Substitutions in a minibinder against cytidylate kinase

The site on cytidylate kinase posed a problem of mixed chemistry. Nonpolar and aromatic side chains lay among lysines, asparagines and loop backbone, so a binder had to cover greasy surface without leaving buried polar groups unpaired. Every statement about binding here came from a prediction of the interface, with structures and outcomes alike computed rather than measured.

Target sequence: MIITISGVPGAGKTTVGKILAKKLGYEFFSMGDIRGRIAKERGLDINQLNKIGEKEDWTDRETDEYQKKLGKRNNIVVESRLAYHFIPHSVKIFLEVDPKTGAERVMKTERDDERYESIEETMEALEKRMESDRKRYKKYYGIDFPDKSKFDLVIDTTDKTPEQVVNIILDFIKNKYSS

Starting minibinder, 73 residues: GEEEALAFLRGIENFLLKKFDKMNKEEKKEMIEFLKSINEELKKIKDQSEPIEWFYIELSNFIKHLEYLLKEE

Backbone model:
């Protein structure tokens, strides 16, 4: 099967996706893996690809086409905000988190793109980024993101370990397809 | 156990997916119908063990995957 994992910043998408893929014996793809492969096919590093993407739309088109091509494969986990849209036959998972907890998780990771002194500043920055992305997704794809009604399972990760979240996903799949 | 059972099924799926890609439309429909008939027998025994239950789940999803690919042609 194909499982797509979307969610908000700090929800644990990558960690959950890796553990889930390992338990199923599936191959794992993150958005970074997808863009890294596109860069490598062009003889570029990720920074060069992103710089080109500021001026040209083909990097985004190739990212979208790569996700569509992943939909022709089997036995994969794809961690991407929009993979559920490009792979409509996937099992579509959405991870959410309390904004404060999400900001705390983001601050604990090594991130090179933003540095904030407080949880409040991090929460505000993440909210602005989400709103910018929401407007972009509506403009380019005609979708309202996040629309939780488009997902098969929505999980609040605030008070859960990555392993607990993976077990919820496995139980959902088992109950949906065994009954 | 369960890990070994799923590994066997994934090997079979990869082989069938390669053959499916080279089939004409009628042959693809015949493969899908054959797999559905197997899955109906698997459904009768799926509750006997957790590996069999996961076989049924994985095969059910593989059939849906093939149906999606055929629809996109």
């Amino acid at each position: 099967m194909i499982i797509t994992i979307s969610g908000v910043p700090g929800a644990g998408k990558t960690t959950v996706g890796k553990i889930l893929a390992k338990k199923l014996g599936y191959e794992f793809f993150s958005m970074g893996d997808i863009r890294g492969r596109i860069a490598k096919e062009r003889g570029l590093d990720i920074n060069q690809l992103n710089k080109i993407g500021e001026k040209e739309d083909w990097t985004d088109r190739e990212t979208d086409e790569y996700q569509k091509k992943l939909g022709k494969r089997n036995n994969i986990v794809v961690e991407s905000r929009l993979a559920y849209h490009f792979i409509p036959h996937s099992v579509k998972i959405f991870l959410e988190v309390d904004p404060k907890t999400g900001a705390e998780r983001v601050m604990k990771t090594e991130r090179d793109d933003e540095r904030y002194e407080s949880i409040e500043e991090t929460m505000e920055a993440l909210e602005k980024r989400m709103e910018s992305d929401r407007k972009r997704y509506k403009k380019y794809y005609g979708i309202d993101f996040p629309d939780k009604s488009k997902f098969d399972l929505v999980i609040d990760t605030t008070d859960k370990t990555p392993e607990q979240v993976v077990n919820i996903i496995l139980d959902f799949i088992k109950n949906k397809y065994s009954s | 156990g369960e890990e070994e059972a799923l590994a066997f099924l994934r090997g079979i799926e990869n082989f069938l997916l390669k053959k499916f890609d080279k089939m004409n439309k009628e042959e693809k429909k015949e493969m899908i119908e054959f797999l559905k008939s197997i899955n109906e027998e698997l459904k009768k025994i799926k509750d006997q063990s957790e590996p069999i239950e996961w076989f049924y789940i994985e095969l059910s999803n593989f059939i849906k995957h093939l149906e999606y690919l055929l629809k996109e042609e």

The binder's third helix made most of the initial contacts, reaching from target Ile173 and Lys174 to target Pro88 and His89. Its first helix met the target around Leu24 and Asn75. Each design was made from, and compared with, the best so far, called the working design.

The first design, Tyr68 to Ser in helix 3, was dropped, as it was predicted to bind worse. The tyrosine ring had rested against target Pro88 and His89. Serine probably could not cover that surface, though the variant could not be placed reliably enough to tell.

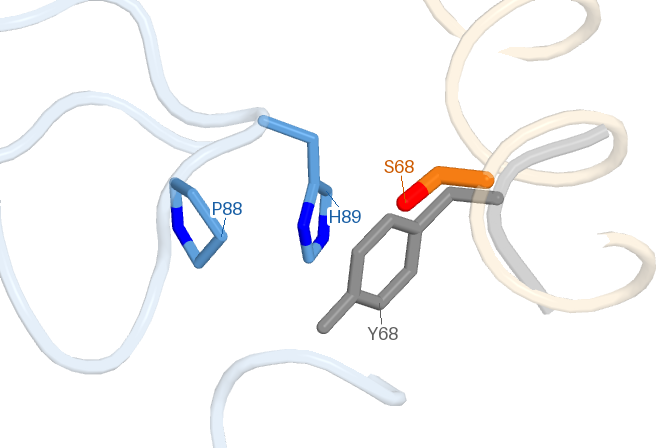
Binder Tyr68 (gray) to Ser (orange), with target Pro88 and His89 in blue. Only one of the repeated predictions is pictured each time, with dashes for its possible hydrogen bonds; the description keeps to bonds found in a majority of the models.

With Glu50 changed to Pro, predicted binding was preserved. Glutamate, early in helix 3, had formed a salt bridge with target Lys174, whereas proline made no lasting contact. The bridge therefore seemed dispensable, but the working design stayed as it was.

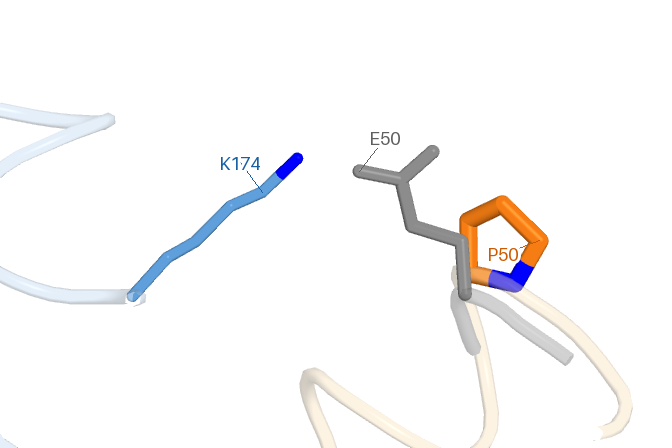
Binder Glu50 to Pro, with target Lys174.

The modeled complex suggested that Arg10 to Gln, together with Ser60 to Lys, tightened binding greatly. In helix 1, glutamine kept arginine's hydrogen bond to the backbone of target Leu24 but gave up its packing against Gly25, Tyr26 and Asn75. In helix 3, where serine had lacked a stable partner, lysine lay against target Tyr177 and hydrogen-bonded to the backbone of Tyr177 and Ser179. Binder Tyr56 also gained contacts with target Ser178 and Ser179. Lysine's reach to the target's tail offered a plausible explanation, although neither substitution was tested alone. Both entered the working design.

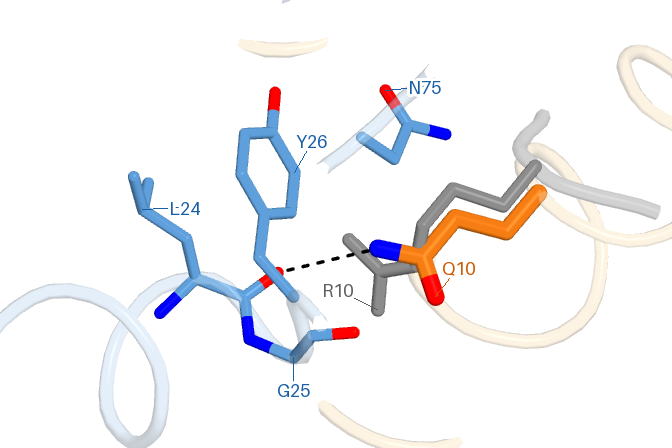
Binder Arg10 to Gln, with target Leu24, Gly25, Tyr26 and Asn75.

The design combining Glu13 to Gly and Lys60 to Arg showed poorer predicted binding and was set aside. Arginine reproduced lysine's contacts, while glycine lost glutamate's hydrogen bonds to target Asn74 and Asn75. That loss, and glycine's tendency to destabilize helices, made position 13 in helix 1 the likelier cause, without clearing arginine.

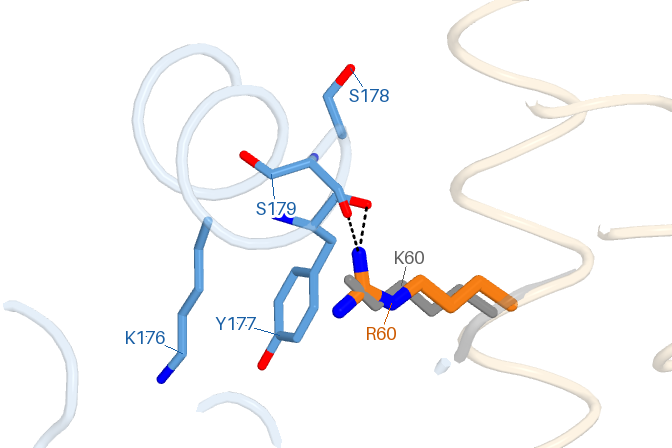
Binder Lys60 to Arg, with target Lys176, Tyr177, Ser178 and Ser179.

The Glu53 to Leu variant was predicted to engage the target more strongly than the working design did. In helix 3, glutamate had leaned on target Lys174 and hydrogen-bonded to Ser178, and leucine packed against both. Binder Tyr56 added packing with target Ser179, as did binder Lys64 with target Tyr177. A nonpolar side chain may have suited the hydrocarbon stem of Lys174 while avoiding the cost of partly burying a charge. Leu53 was carried forward.

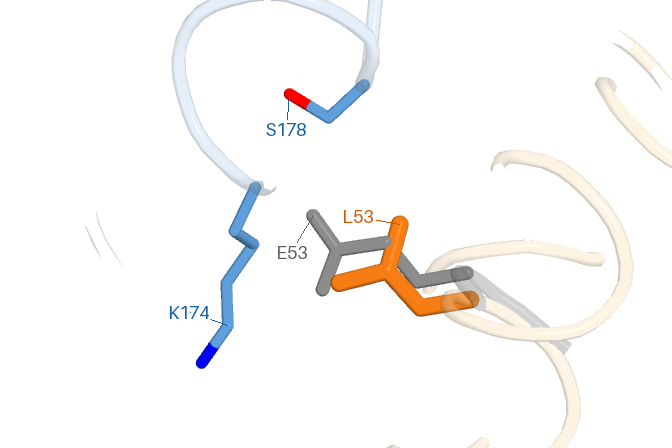
Binder Glu53 to Leu, with target Lys174 and Ser178.

After Gln10 to Leu and Tyr68 to Ser, the binder was expected to bind far more loosely. Leucine traded the hydrogen bond to target Leu24 for packing against Gly25, Tyr26 and Asn75. Serine still touched target His89 but no longer Pro88, and binder His65 lost its hydrogen bond to the backbone of target Lys72. Ser68 had already fared poorly alone, so leucine's share was uncertain. Neither was kept.

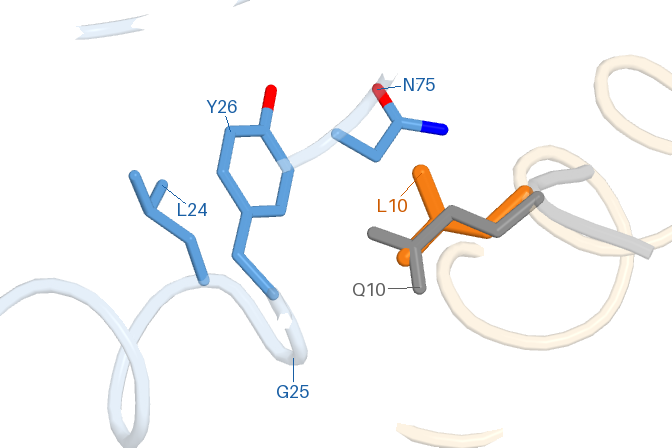
Binder Gln10 to Leu, with target Leu24, Gly25, Tyr26 and Asn75.

The Ile57 to Gln design was discarded, with much worse computed binding. From the middle of helix 3, isoleucine had packed against target Lys174 and Tyr177. Glutamine touched Ile173 and Lys174 and hydrogen-bonded to the latter's backbone, but left Tyr177. Binder Tyr56 also lost its hold on target Ser179. New contacts elsewhere did not compensate, suggesting that this position needed a nonpolar side chain against the aromatic ring.

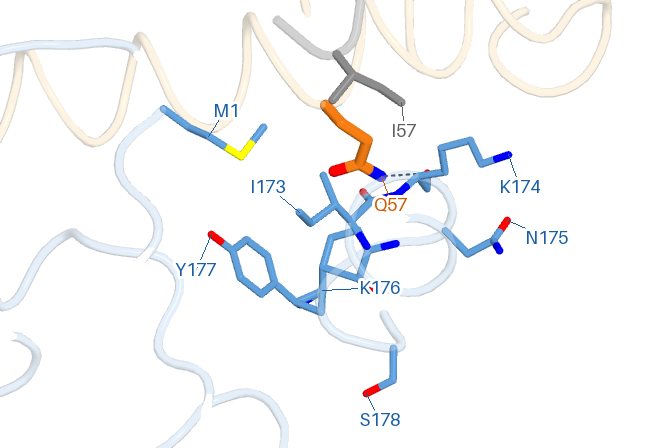
Binder Ile57 to Gln, with target residues including Ile173, Lys174 and Tyr177.

In the mutant carrying Glu13 to Arg and Leu53 to Ile, predicted binding was sharply diminished, and the pair was rejected. No dependable placement emerged, so contacts could not explain the result. Reversing the charge might have disrupted hydrogen bonding to target Asn74 and Asn75, or isoleucine's branching near the backbone might have fitted poorly against target Lys174 and Ser178.

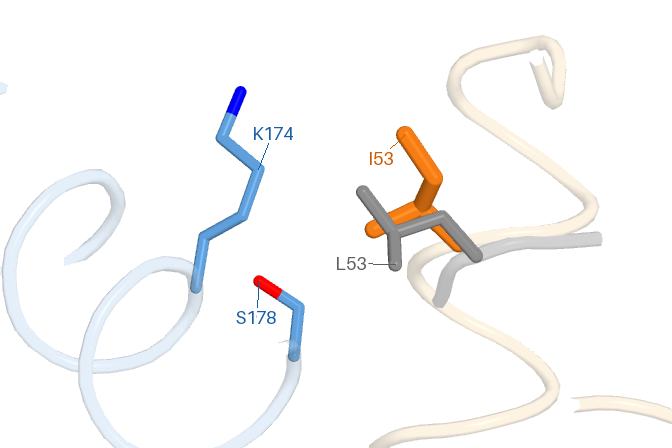
Binder Leu53 to Ile, with target Lys174 and Ser178.

Modeling indicated that Asn61 to Met tightened binding relative to the working design. Both side chains reached from helix 3 to target Met1 and Tyr177, but flexible, nonpolar methionine probably matched those partners better than an amide did. Binder Ile57 gained packing with target Ser178, and binder His65 with target His89, while binder Lys60 and Lys64 stopped packing against target Tyr177. Met61 joined the working design.

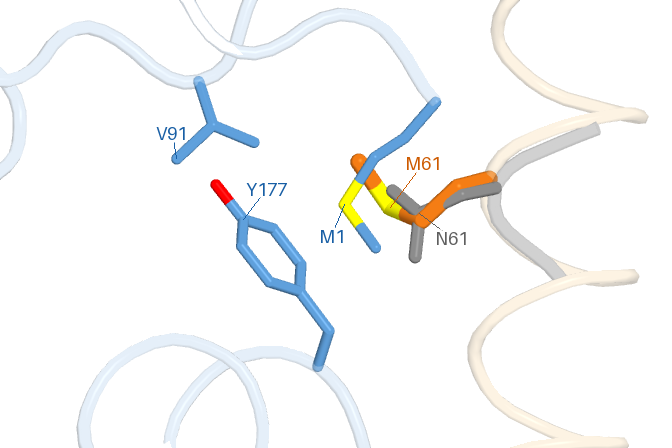
Binder Asn61 to Met, with target Met1, Val91 and Tyr177.

The Leu59 to Asn design showed essentially unchanged predicted binding and was not adopted. Neither side chain at this helix 3 position consistently met the target. A new contact between binder His65 and target Ile2 brought no evident benefit.

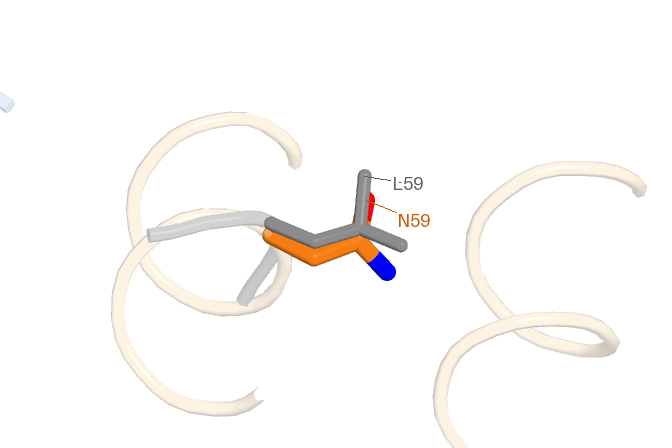
Binder Leu59 to Asn, with no target residue close enough to draw.

The design with Gln10 to Ala and Glu58 to Asn was computed to engage the target less strongly than the working design did. Alanine touched target Asn75 but lost the hydrogen bond to Leu24. In helix 3, asparagine kept glutamate's hydrogen bond to target Tyr26 without its packing. Binder Glu3 and Trp54 gained contacts while Leu53, His65 and Tyr68 lost some, hinting that the shorter side chains let the binder shift. Their effects could not be separated, and both were dropped.

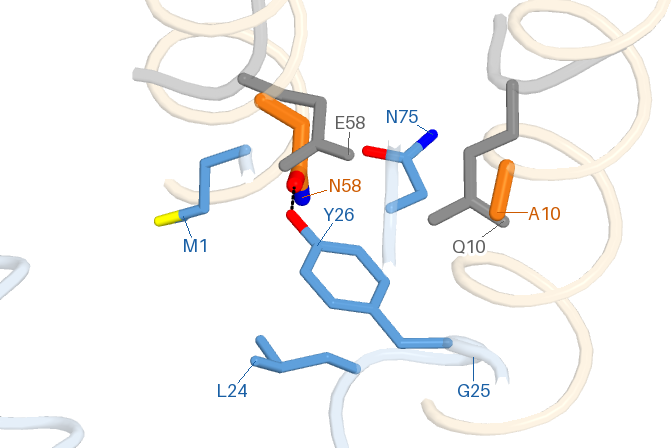
Binder Gln10 to Ala and Glu58 to Asn, with target residues including Leu24, Tyr26 and Asn75.

After Phe20 to Tyr in helix 1, the binder was expected to bind as before. Neither ring made a persistent target contact, which probably explained why the added hydroxyl mattered little, although binder His65 stopped packing against target His89. Phe20 was retained.

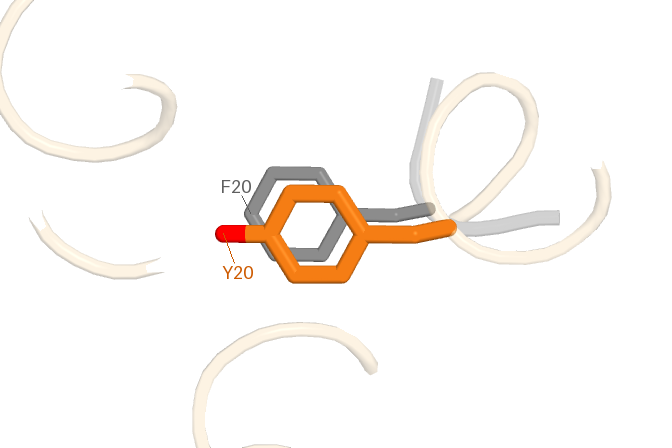
Binder Phe20 to Tyr, with no target residue within drawing distance.

Pairing Asp21 to Glu with Leu59 to Asn gave no gain and no loss in predicted binding. These positions, in helices 1 and 3, had no regular target partner before or after, so side-chain length and polarity apparently had little to act on. Neither substitution was kept.

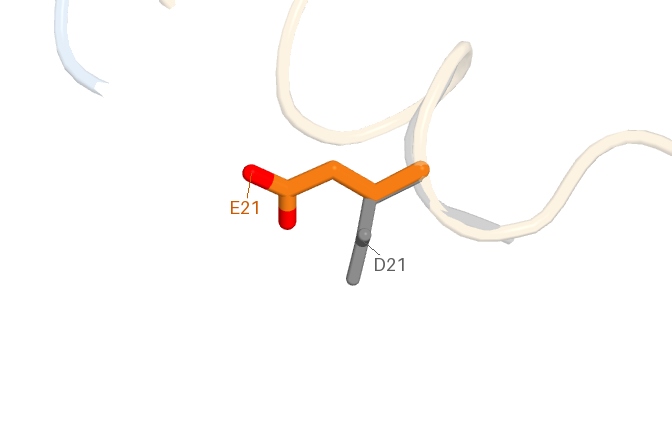
Binder Asp21 to Glu, with no target residue near enough to show.

With Leu9 changed to Phe and Gln10 to Ala, predicted binding was diminished, and the working design stood. Position 9 in helix 1 had no stable target contact with either side chain. Alanine again lost the hydrogen bond to target Leu24, this time gaining nothing in return. The recurrence pointed toward that bond, though the bulkier phenylalanine could also have disturbed the binder's own packing.

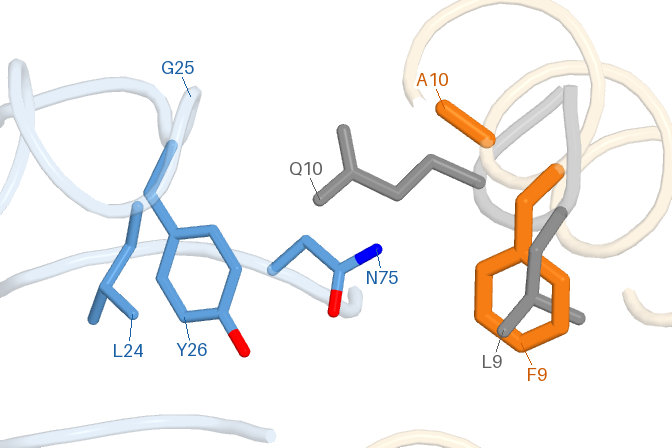
Binder Leu9 to Phe and Gln10 to Ala, with target Leu24, Gly25, Tyr26 and Asn75.

The Leu53 to Met variant was predicted to engage the target about as strongly as the working design did. Methionine covered target Lys174 and Ser178 as leucine had, suggesting that either nonpolar chain could serve. Leucine stayed.

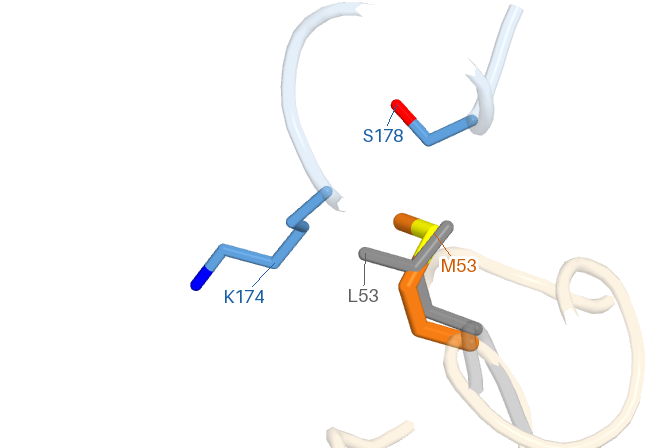
Binder Leu53 to Met, with target Lys174 and Ser178.

After His65 to Phe in helix 3, the expected binding was much the same. Histidine had hydrogen-bonded to target His89 and the backbone of Lys72 and Arg73, while packing against Lys72, Asn74 and His89. Phenylalanine lost those bonds but extended the packing to target Ile2 and Arg73, and binder Tyr68 lost contact with target Pro88. Broader packing may have offset the losses. His65 was retained.

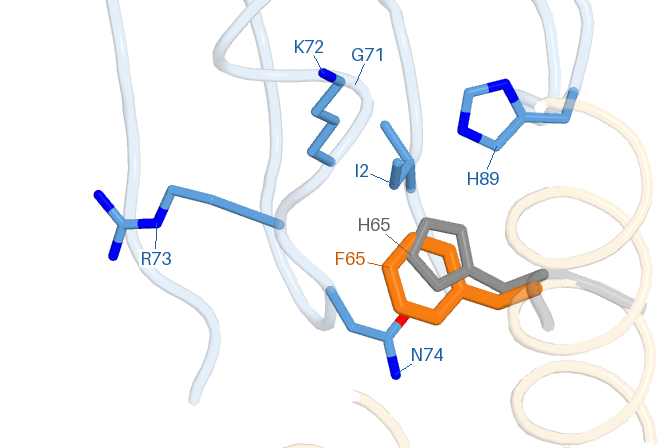
Binder His65 to Phe, with target Ile2, Gly71, Lys72, Arg73, Asn74 and His89.

The best design overall carried Arg10 to Gln, Glu53 to Leu, Ser60 to Lys and Asn61 to Met. It was predicted to bind far better than the starting binder, and its interface was modeled with confidence.

Final sequence: GEEEALAFLQGIENFLLKKFDKMNKEEKKEMIEFLKSINEELKKIKDQSEPILWFYIELKMFIKHLEYLLKEE

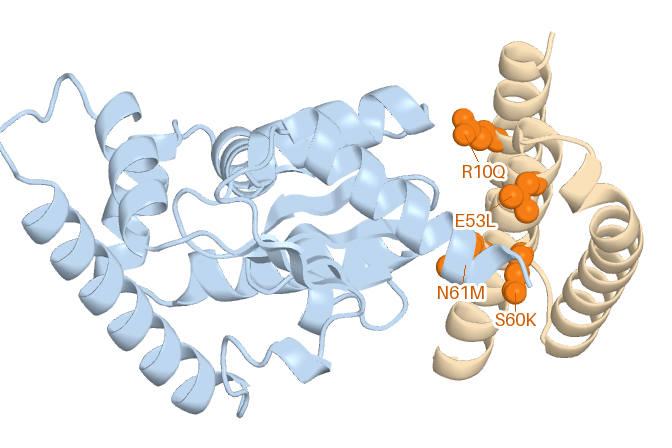
The final complex, with the target pale blue, the binder pale orange and side chains that differ from the start as orange spheres.

The predictions favored a binder whose third helix presented nonpolar side chains to target Met1, Lys174, Tyr177 and Ser178: leucine or methionine at binder position 53, isoleucine at 57 and methionine at 61. Farther along, they favored tyrosine at 68 against target Pro88 and His89, and accepted histidine or phenylalanine at 65. The preferred polar contacts ran from binder Lys60 to the backbone of the target's tail, Gln10 to target Leu24, Glu13 to target Asn74 and Asn75, and Glu58 to target Tyr26, although these positions were only varied in pairs.

The predictions argued against glutamine at binder position 57 and serine at 68 and, less certainly, against removing the hydrogen-bonding groups at 10 and 13 or shortening 58. They were indifferent to the salt bridge from position 50, and offered no reward for the substitutions tried away from the interface at 20, 21 and 59.